# Side chains at the interface of a minibinder and steroid delta-isomerase

The target was steroid delta-isomerase from Actinomycetota.

Target sequence: MADDVVVEDPIGKSVTNPDGTGVKGKDGVASFYDTNIAANRLTITCEETFPSSSENEIAHILVLRSEFEGGFTSEVRGVFTYRVNDDGLITNMRGYWNLEMMNFGKKE

Starting minibinder sequence: LNKYQALIRALLMSQLELVKNVPGGTLKMENGLLITVDENGIATITITDLDTGEEEIYVVDKDDLEDTVDEVLFN

Co-folded model of the target and the binder:
Amino acid sequence: MADDVVVEDPIGKSVTNPDGTGVKGKDGVASFYDTNIAANRLTITCEETFPSSSENEIAHILVLRSEFEGGFTSEVRGVFTYRVNDDGLITNMRGYWNLEMMNFGKKE
Amino acid sequence: LNKYQALIRALLMSQLELVKNVPGGTLKMENGLLITVDENGIATITITDLDTGEEEIYVVDKDDLEDTVDEVLFN
């Protein structure tokens, strides 16, 4: 990721970003990951990829499934957009999803 | 690499960073790519030819995961 990367996962105000400004910089992204993602079992499924007429922008449909302590699960399907610089580093990531789209469960 | 492949590569490498650092992290793509990382940091890369059902399997340390994917898929 670029030094000046911005991650908005999701776009707007959320539990993980209450003021809706996103996560900024490589160190900010690493801290976000350690706080919110790394302790959970994570499955990422890429269902479909959409290129653009831009050389630097692409989108995916992703399903993100997490398993938390106690067997609780979350699942969300959303559109994720990416911008890449000329060095092949991600400079922007934006997730189109919200809490109302999330399916919560408990392990079988 | 053409420009499209470079975008796919950058995206895939970002996804690999996420999954290699979680217990039992899994990346599954509908084109037949499956990557799993176990509790010991051993990554299994399975590439399935969707037309024939044949599989190529690579087993590497997670620290070598990005380089292996780069060599296998983009070289």

All structures and effects described here came from comparing computed models of the complex, and none was measured.

## The first helix and the paired strand

The first design changed binder isoleucine 8 to phenylalanine and methionine 29 to leucine. In the starting sequence, which served as the initial reference, Ile8 in the first helix rested against target Ile58, and Met29 in the first strand against target Cys46. The pair was predicted to be deleterious and was not kept. No reliable arrangement of the complex emerged, and neither mutation could be blamed individually.

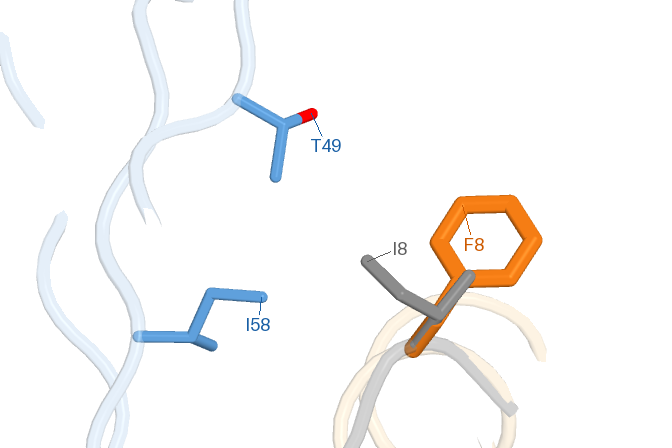
Isoleucine 8 to phenylalanine near target Thr49 and Ile58, with the old side chain in gray, the new one in orange and target residues in blue. These views use one predicted model apiece and draw its polar contacts as dashes; only those that persist from model to model count as bonds in the text.

Next, binder leucine 7 was changed to tyrosine. This helical leucine lay against target Glu55, Asn56 and Val84. The mutation was predicted to destabilize the complex severely, and the binder could no longer be placed with confidence. A long aromatic side chain with a hydroxyl tip may have been too large for the space leucine occupied.

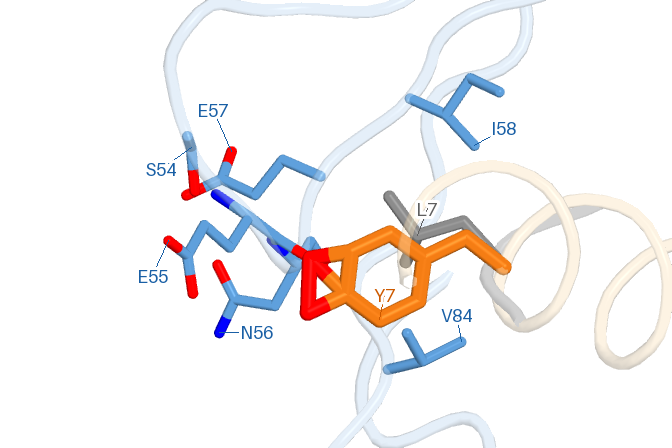
Leucine 7 to tyrosine among target Glu55, Asn56, Ile58 and Val84.

On the binder's first strand, lysine 28 was changed to glutamate. Lys28 touched target Thr45, and its backbone hydrogen-bonded to the backbones of target Ile44 and Cys46, as between neighboring strands of a sheet. The charge reversal was predicted to be neutral, so the reference stayed. Glutamate made the same contacts, suggesting that backbone pairing mattered more here than charge.

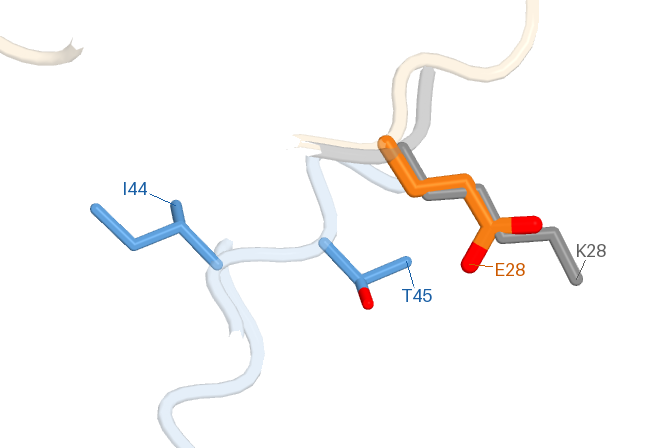
Lysine 28 to glutamate beside target Ile44 and Thr45.

Near the start of the helix, binder lysine 3 was changed to leucine. Lys3 lay against target Glu55 and formed a salt bridge with it. This design was predicted to be strongly deleterious and gave no dependable bound structure. Leucine cannot pair with a carboxylate, so loss of the charge interaction was a likely cause.

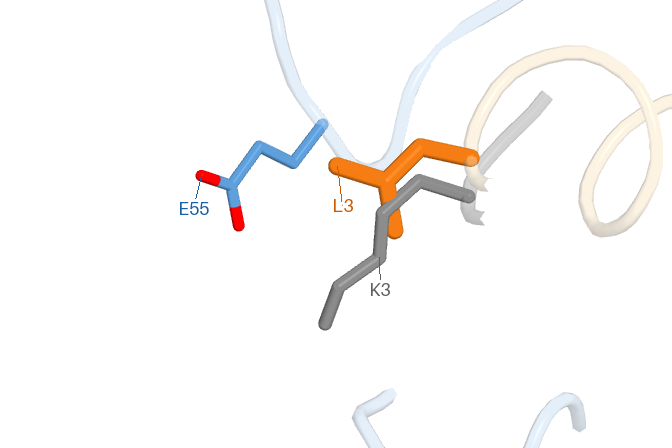
Lysine 3 to leucine opposite target Glu55.

Binder threonine 26 was then changed to tyrosine. Thr26 paired through its backbone with target Leu42 and Ile44 and also touched target Thr43. A large destabilization was predicted, leaving the new contacts uncertain. The bulky ring may have fitted poorly beside Thr43 and disturbed the pairing of the strands.

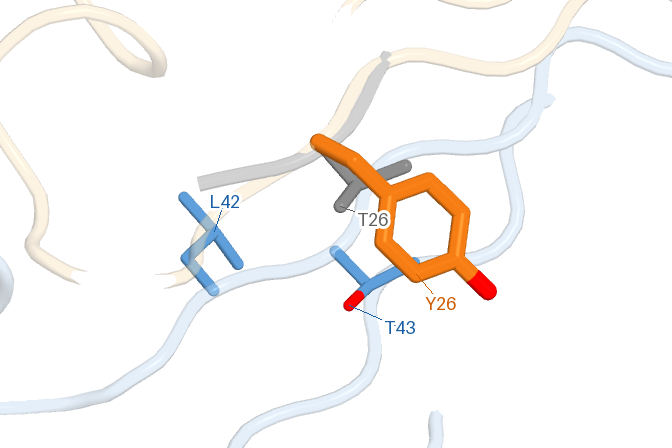
Threonine 26 to tyrosine next to target Leu42 and Thr43.

In the loop after the strand, binder glutamate 30 was changed to valine. Glu30 shared a backbone hydrogen bond with target Cys46 and lay against target Glu47. The predicted effect was neutral, and valine was not adopted. Both contacts survived, and removing a negative charge beside Glu47 apparently brought no net advantage.

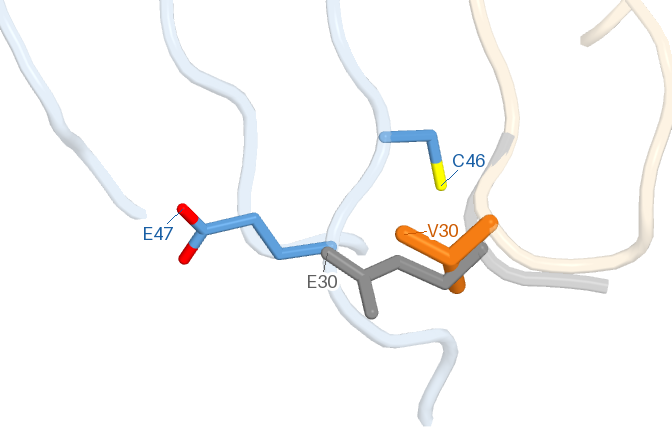
Glutamate 30 to valine beside target Cys46 and Glu47.

The next design combined binder threonine 26 to isoleucine with asparagine 40 to aspartate. Thr26 ran alongside target Leu42, Thr43 and Ile44, whereas the binder's Asn40 sat in a loop with no consistent target contact. Together they were predicted to be neutral, and neither was kept. Ile26 preserved the backbone pairing and the contact with Thr43, while Asp40 remained uninvolved. Isoleucine, like threonine and unlike tyrosine, branches at its beta carbon, and that compact, strand-favoring shape may explain why it was tolerated.

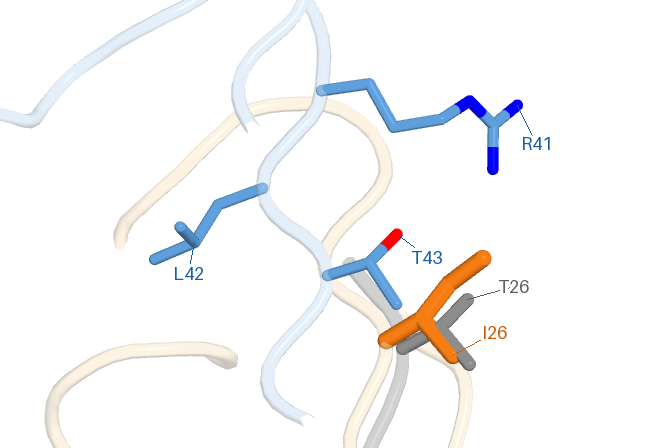
Threonine 26 to isoleucine alongside target Arg41, Leu42 and Thr43.

Back on the helix, binder isoleucine 8, which contacted target Ile58, was changed to threonine. The mutation was predicted to destabilize the complex, and no trustworthy binding geometry resulted. Threonine kept the branched shape but was smaller and more polar, probably making it a poorer partner for the hydrocarbon side chain of Ile58.

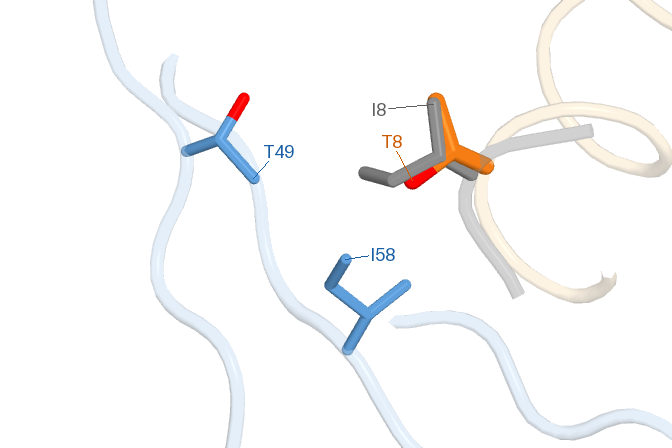
Isoleucine 8 to threonine near target Thr49 and Ile58.

Binder lysine 28, which touched target Thr45 and paired with target Ile44 and Cys46, was next changed to isoleucine. This was predicted to be neutral, and the starting sequence remained the reference. The contacts were again unchanged. With positive, negative and hydrophobic side chains performing alike, this position seemed to contribute mainly through its backbone.

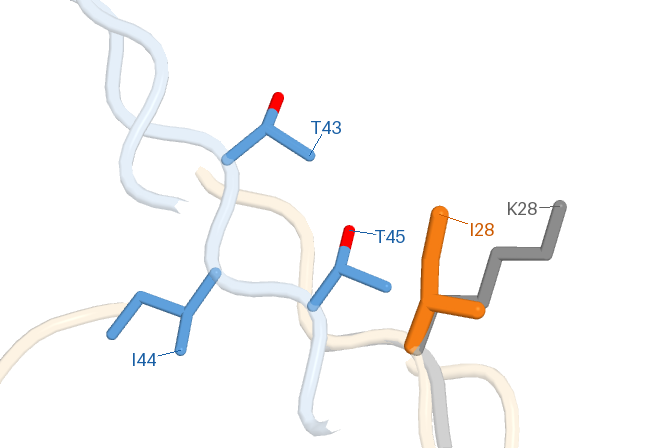
Lysine 28 to isoleucine across from target Thr43, Ile44 and Thr45.

## The ends of the strand and helix

One design changed binder glycine 25 to phenylalanine and glutamate 30 to histidine. Gly25 only grazed target Leu42, while Glu30 contacted target Cys46 and Glu47. The combination was predicted to be beneficial and became the reference.

Phe25 settled against target Leu42 and Ile44. His30 kept the backbone bond to Cys46, lay along the target from Cys46 to Thr49, and hydrogen-bonded to both the backbone and side chain of Thr49. Elsewhere, binder Tyr4, Leu7 and Leu18 gained contacts with target Thr49, Ile58 and Met1, respectively. Either the hydrophobic cover or the new polar bonds could have helped, but their contributions were not separated.

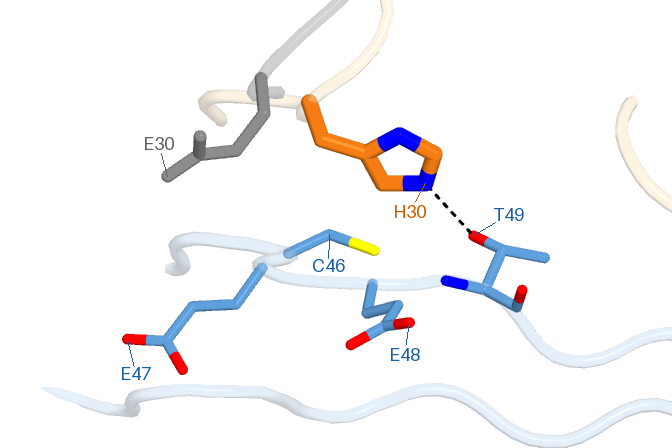
Glutamate 30 to histidine along target Cys46, Glu47, Glu48 and Thr49.

In this background, binder tyrosine 4 was changed to asparagine. Its ring had reached from the helix to target Thr49, Pro51 and Ile58. The change was predicted to be neutral and was not carried forward. Asn4 retained only the Pro51 contact, while binder Pro23 gained one with target Ala39. The ring's wider reach was apparently dispensable, though the contacts did not show why.

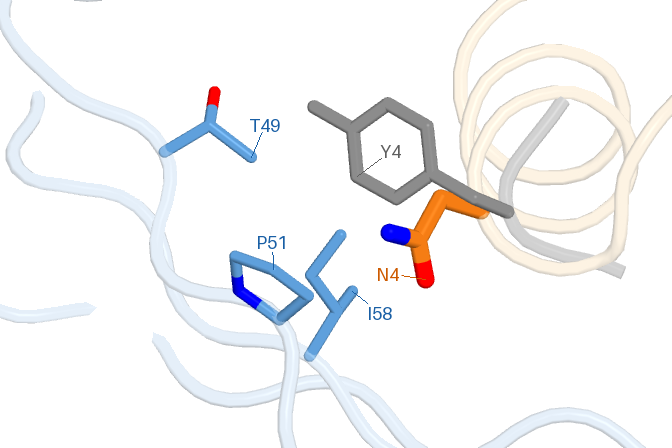
Tyrosine 4 to asparagine near target Thr49, Pro51 and Ile58.

At the other end of the helix, binder asparagine 21 was changed to tyrosine. Asn21 had made only glancing contact with target Asp34. The mutation was predicted to stabilize the complex greatly, and this design became the reference.

Tyr21 lay against Tyr33 and Asp34 in a target helix. Binder Leu18 and Val22 also gained contact with target Leu42, and the backbone of binder Phe25 hydrogen-bonded to target Arg41, although binder Tyr4 and Leu18 lost target Thr49 and Met1, respectively. The larger aromatic side chain probably bridged a gap that asparagine could not fill, helping its neighbors settle as well.

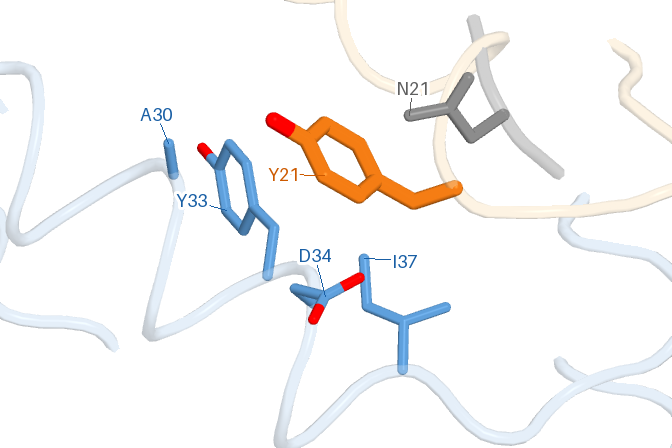
Asparagine 21 to tyrosine facing target Ala30, Tyr33, Asp34 and Ile37.

## The entrance to the strand

Binder glycine 24, whose backbone paired with target Asn40 and Leu42, was changed to glutamate. The outcome was predicted to be neutral, leaving the reference in place. Glu24 kept the pairing and leaned on target Arg41, but that arginine lost its hydrogen bonds to binder Phe25, Thr26 and Val37. The gain and the losses may have offset each other.

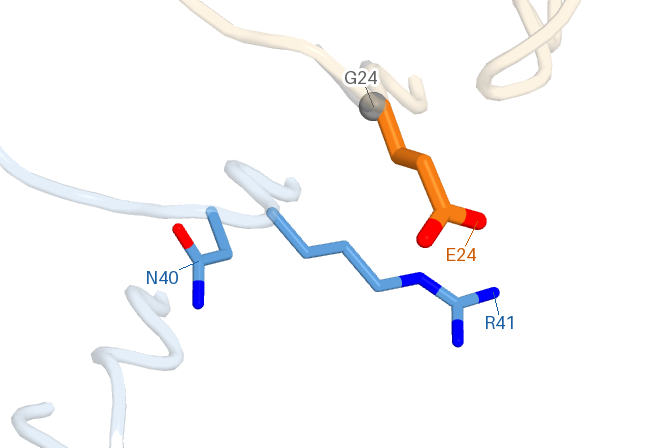
Glycine 24 to glutamate beside target Asn40 and Arg41.

Another design changed the same backbone-paired glycine 24 to methionine. It too was predicted to be neutral and was set aside. Met24 preserved the pairing and touched target Asn40 and Arg41, while the same hydrogen bonds to Arg41 disappeared. Since charged and nonpolar replacements behaved alike, simply adding a side chain may have shifted the arginine.

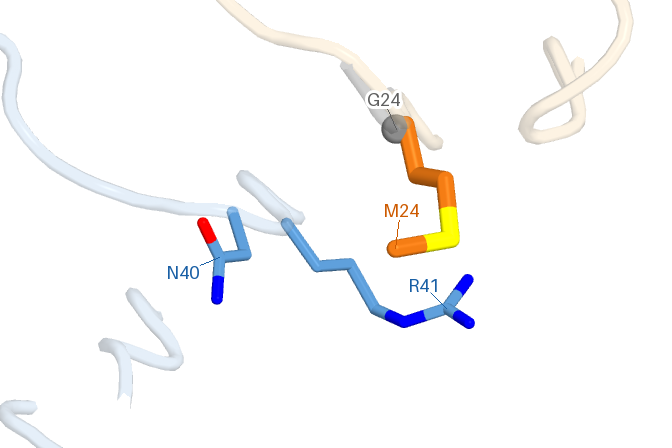
Glycine 24 to methionine next to target Asn40 and Arg41.

Glycine 24 to glutamate was then combined with phenylalanine 25 to isoleucine. Next to the paired glycine, binder Phe25 had covered target Leu42 and Ile44 and bonded through its backbone to target Arg41. Predicted stability was essentially unchanged, and neither mutation was retained.

Glu24 again touched Arg41, while Ile25 contacted only Leu42. Other contacts shifted in both directions: binder Ala10 and Gln15 reached target Ile90 and Ile44, respectively, for example, while binder Leu11 lost target Ile58. An aromatic ring thus seemed unnecessary at position 25 in this setting, where a smaller hydrophobic side chain sufficed.

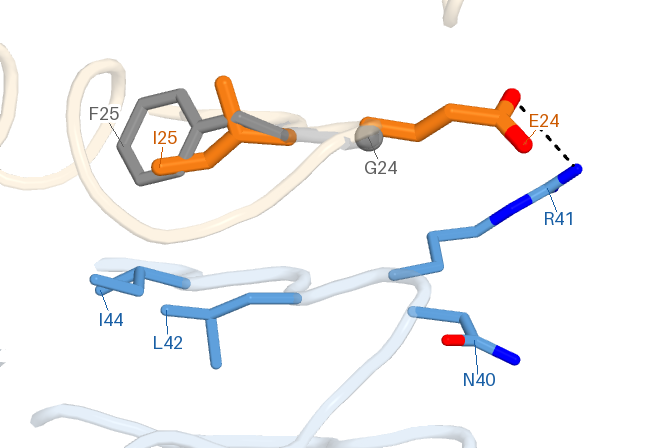
Glycine 24 to glutamate and phenylalanine 25 to isoleucine with target Asn40, Arg41, Leu42 and Ile44.

## The face and edge of the target's sheet

In the middle of the helix, binder leucine 11 was changed to phenylalanine. Leu11 rested on the target strand residues Ile58, His60 and Tyr82. The mutation was predicted to be beneficial and was carried into the reference.

Phe11 kept His60 and Tyr82 and reached target Leu62 in place of Ile58. Binder Val22 also gained contacts with target Ala39, Asn40 and Arg41. A broad, flat ring plausibly matched this partly aromatic surface better than leucine did.

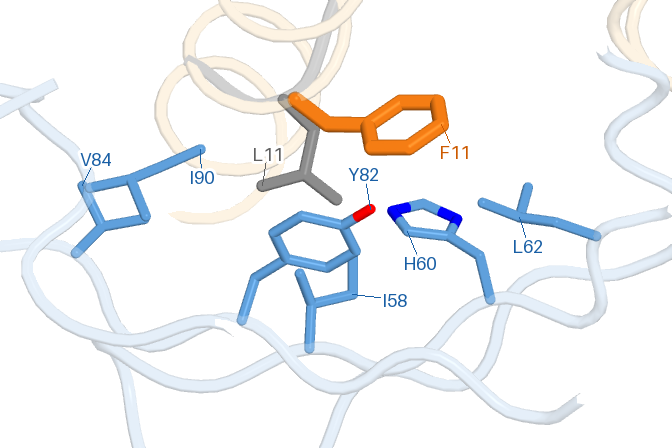
Leucine 11 to phenylalanine among target Ile58, His60, Leu62 and Tyr82.

The following design changed binder phenylalanine 11 to asparagine and methionine 29 to arginine. Phe11 contacted target His60, Leu62 and Tyr82, and Met29 touched target Cys46. The pair was predicted to be strongly deleterious and was dropped.

Asn11 hydrogen-bonded to His60 and still touched Tyr82 but lost Leu62, while Arg29 stayed against Cys46. Among other shifts, binder Tyr21 lost target Ile37 and binder Ile8 gained target Ile58. The new hydrogen bond may have been poor compensation for lost nonpolar packing, though the charge introduced at position 29 could also have been responsible.

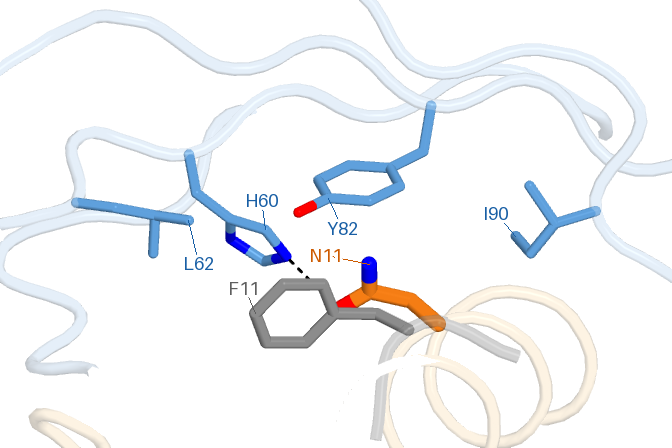
Phenylalanine 11 to asparagine among target His60, Leu62, Tyr82 and Ile90.

Binder proline 23 to glycine was paired with leucine 27 to lysine. Pro23, in the loop between helix and strand, touched target Asn40, and Leu27 on the strand lay against target Ile44. This design was predicted to destabilize the complex severely and gave no reliable placement. Glycine may have loosened the loop, or lysine may have put a charge against a hydrophobic surface; neither was tested alone.

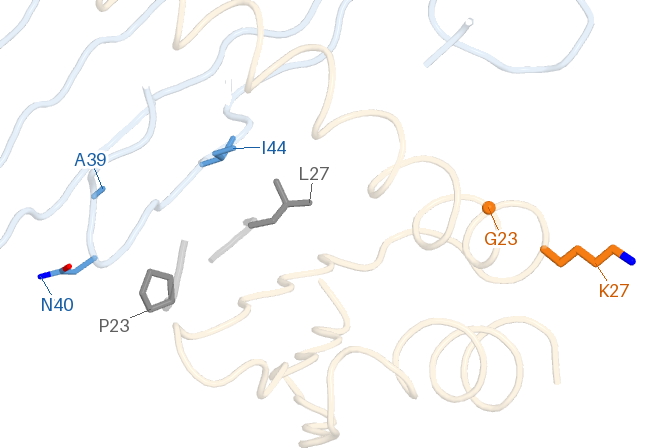
Proline 23 to glycine and leucine 27 to lysine, superimposed on the reference's pose near target Ala39, Asn40 and Ile44.

## The whole interface

The best design overall carried leucine 11 to phenylalanine, asparagine 21 to tyrosine, glycine 25 to phenylalanine and glutamate 30 to histidine. It was predicted to form a far more stable complex than the starting sequence, with a confidently modelled interface.

Final minibinder sequence: LNKYQALIRAFLMSQLELVKYVPGFTLKMHNGLLITVDENGIATITITDLDTGEEEIYVVDKDDLEDTVDEVLFN

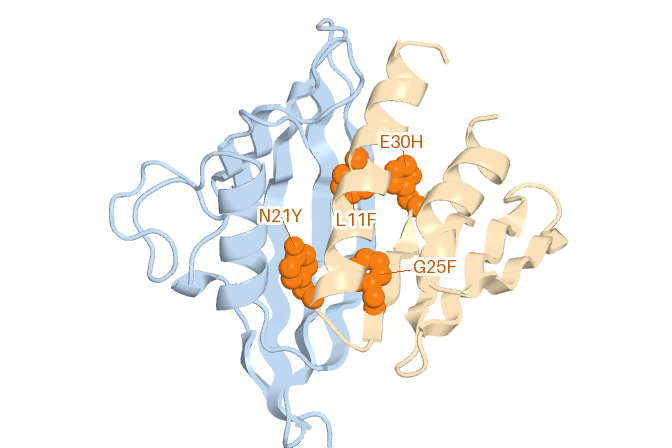
The whole final complex, with the target in pale blue, the binder in pale orange and side chains that differ from the start as orange spheres.

The predictions favored a binder that laid a helix across the target's sheet and paired a strand with target residues 40 to 46. On the binder's helix, they favored a positive charge at position 3 for target Glu55, medium-sized aliphatic side chains at 7 and 8, phenylalanine at 11 for target His60, Leu62 and Tyr82, and tyrosine at 21 for target Tyr33, Asp34 and Ile37. Along the binder's strand and the adjoining loop, they favored a compact, beta-branched residue at 26 and a hydrophobic residue at 25 together with histidine at 30. Binder positions 4, 24 and 28 tolerated every replacement tried.

The predictions argued against tyrosine at binder position 7 or 26, a small polar residue at 8, and loss of the salt bridge at 3. Less directly, since the evidence came from paired mutations, they favored keeping proline at 23 and avoiding polar or charged side chains at 11, 27 and 29.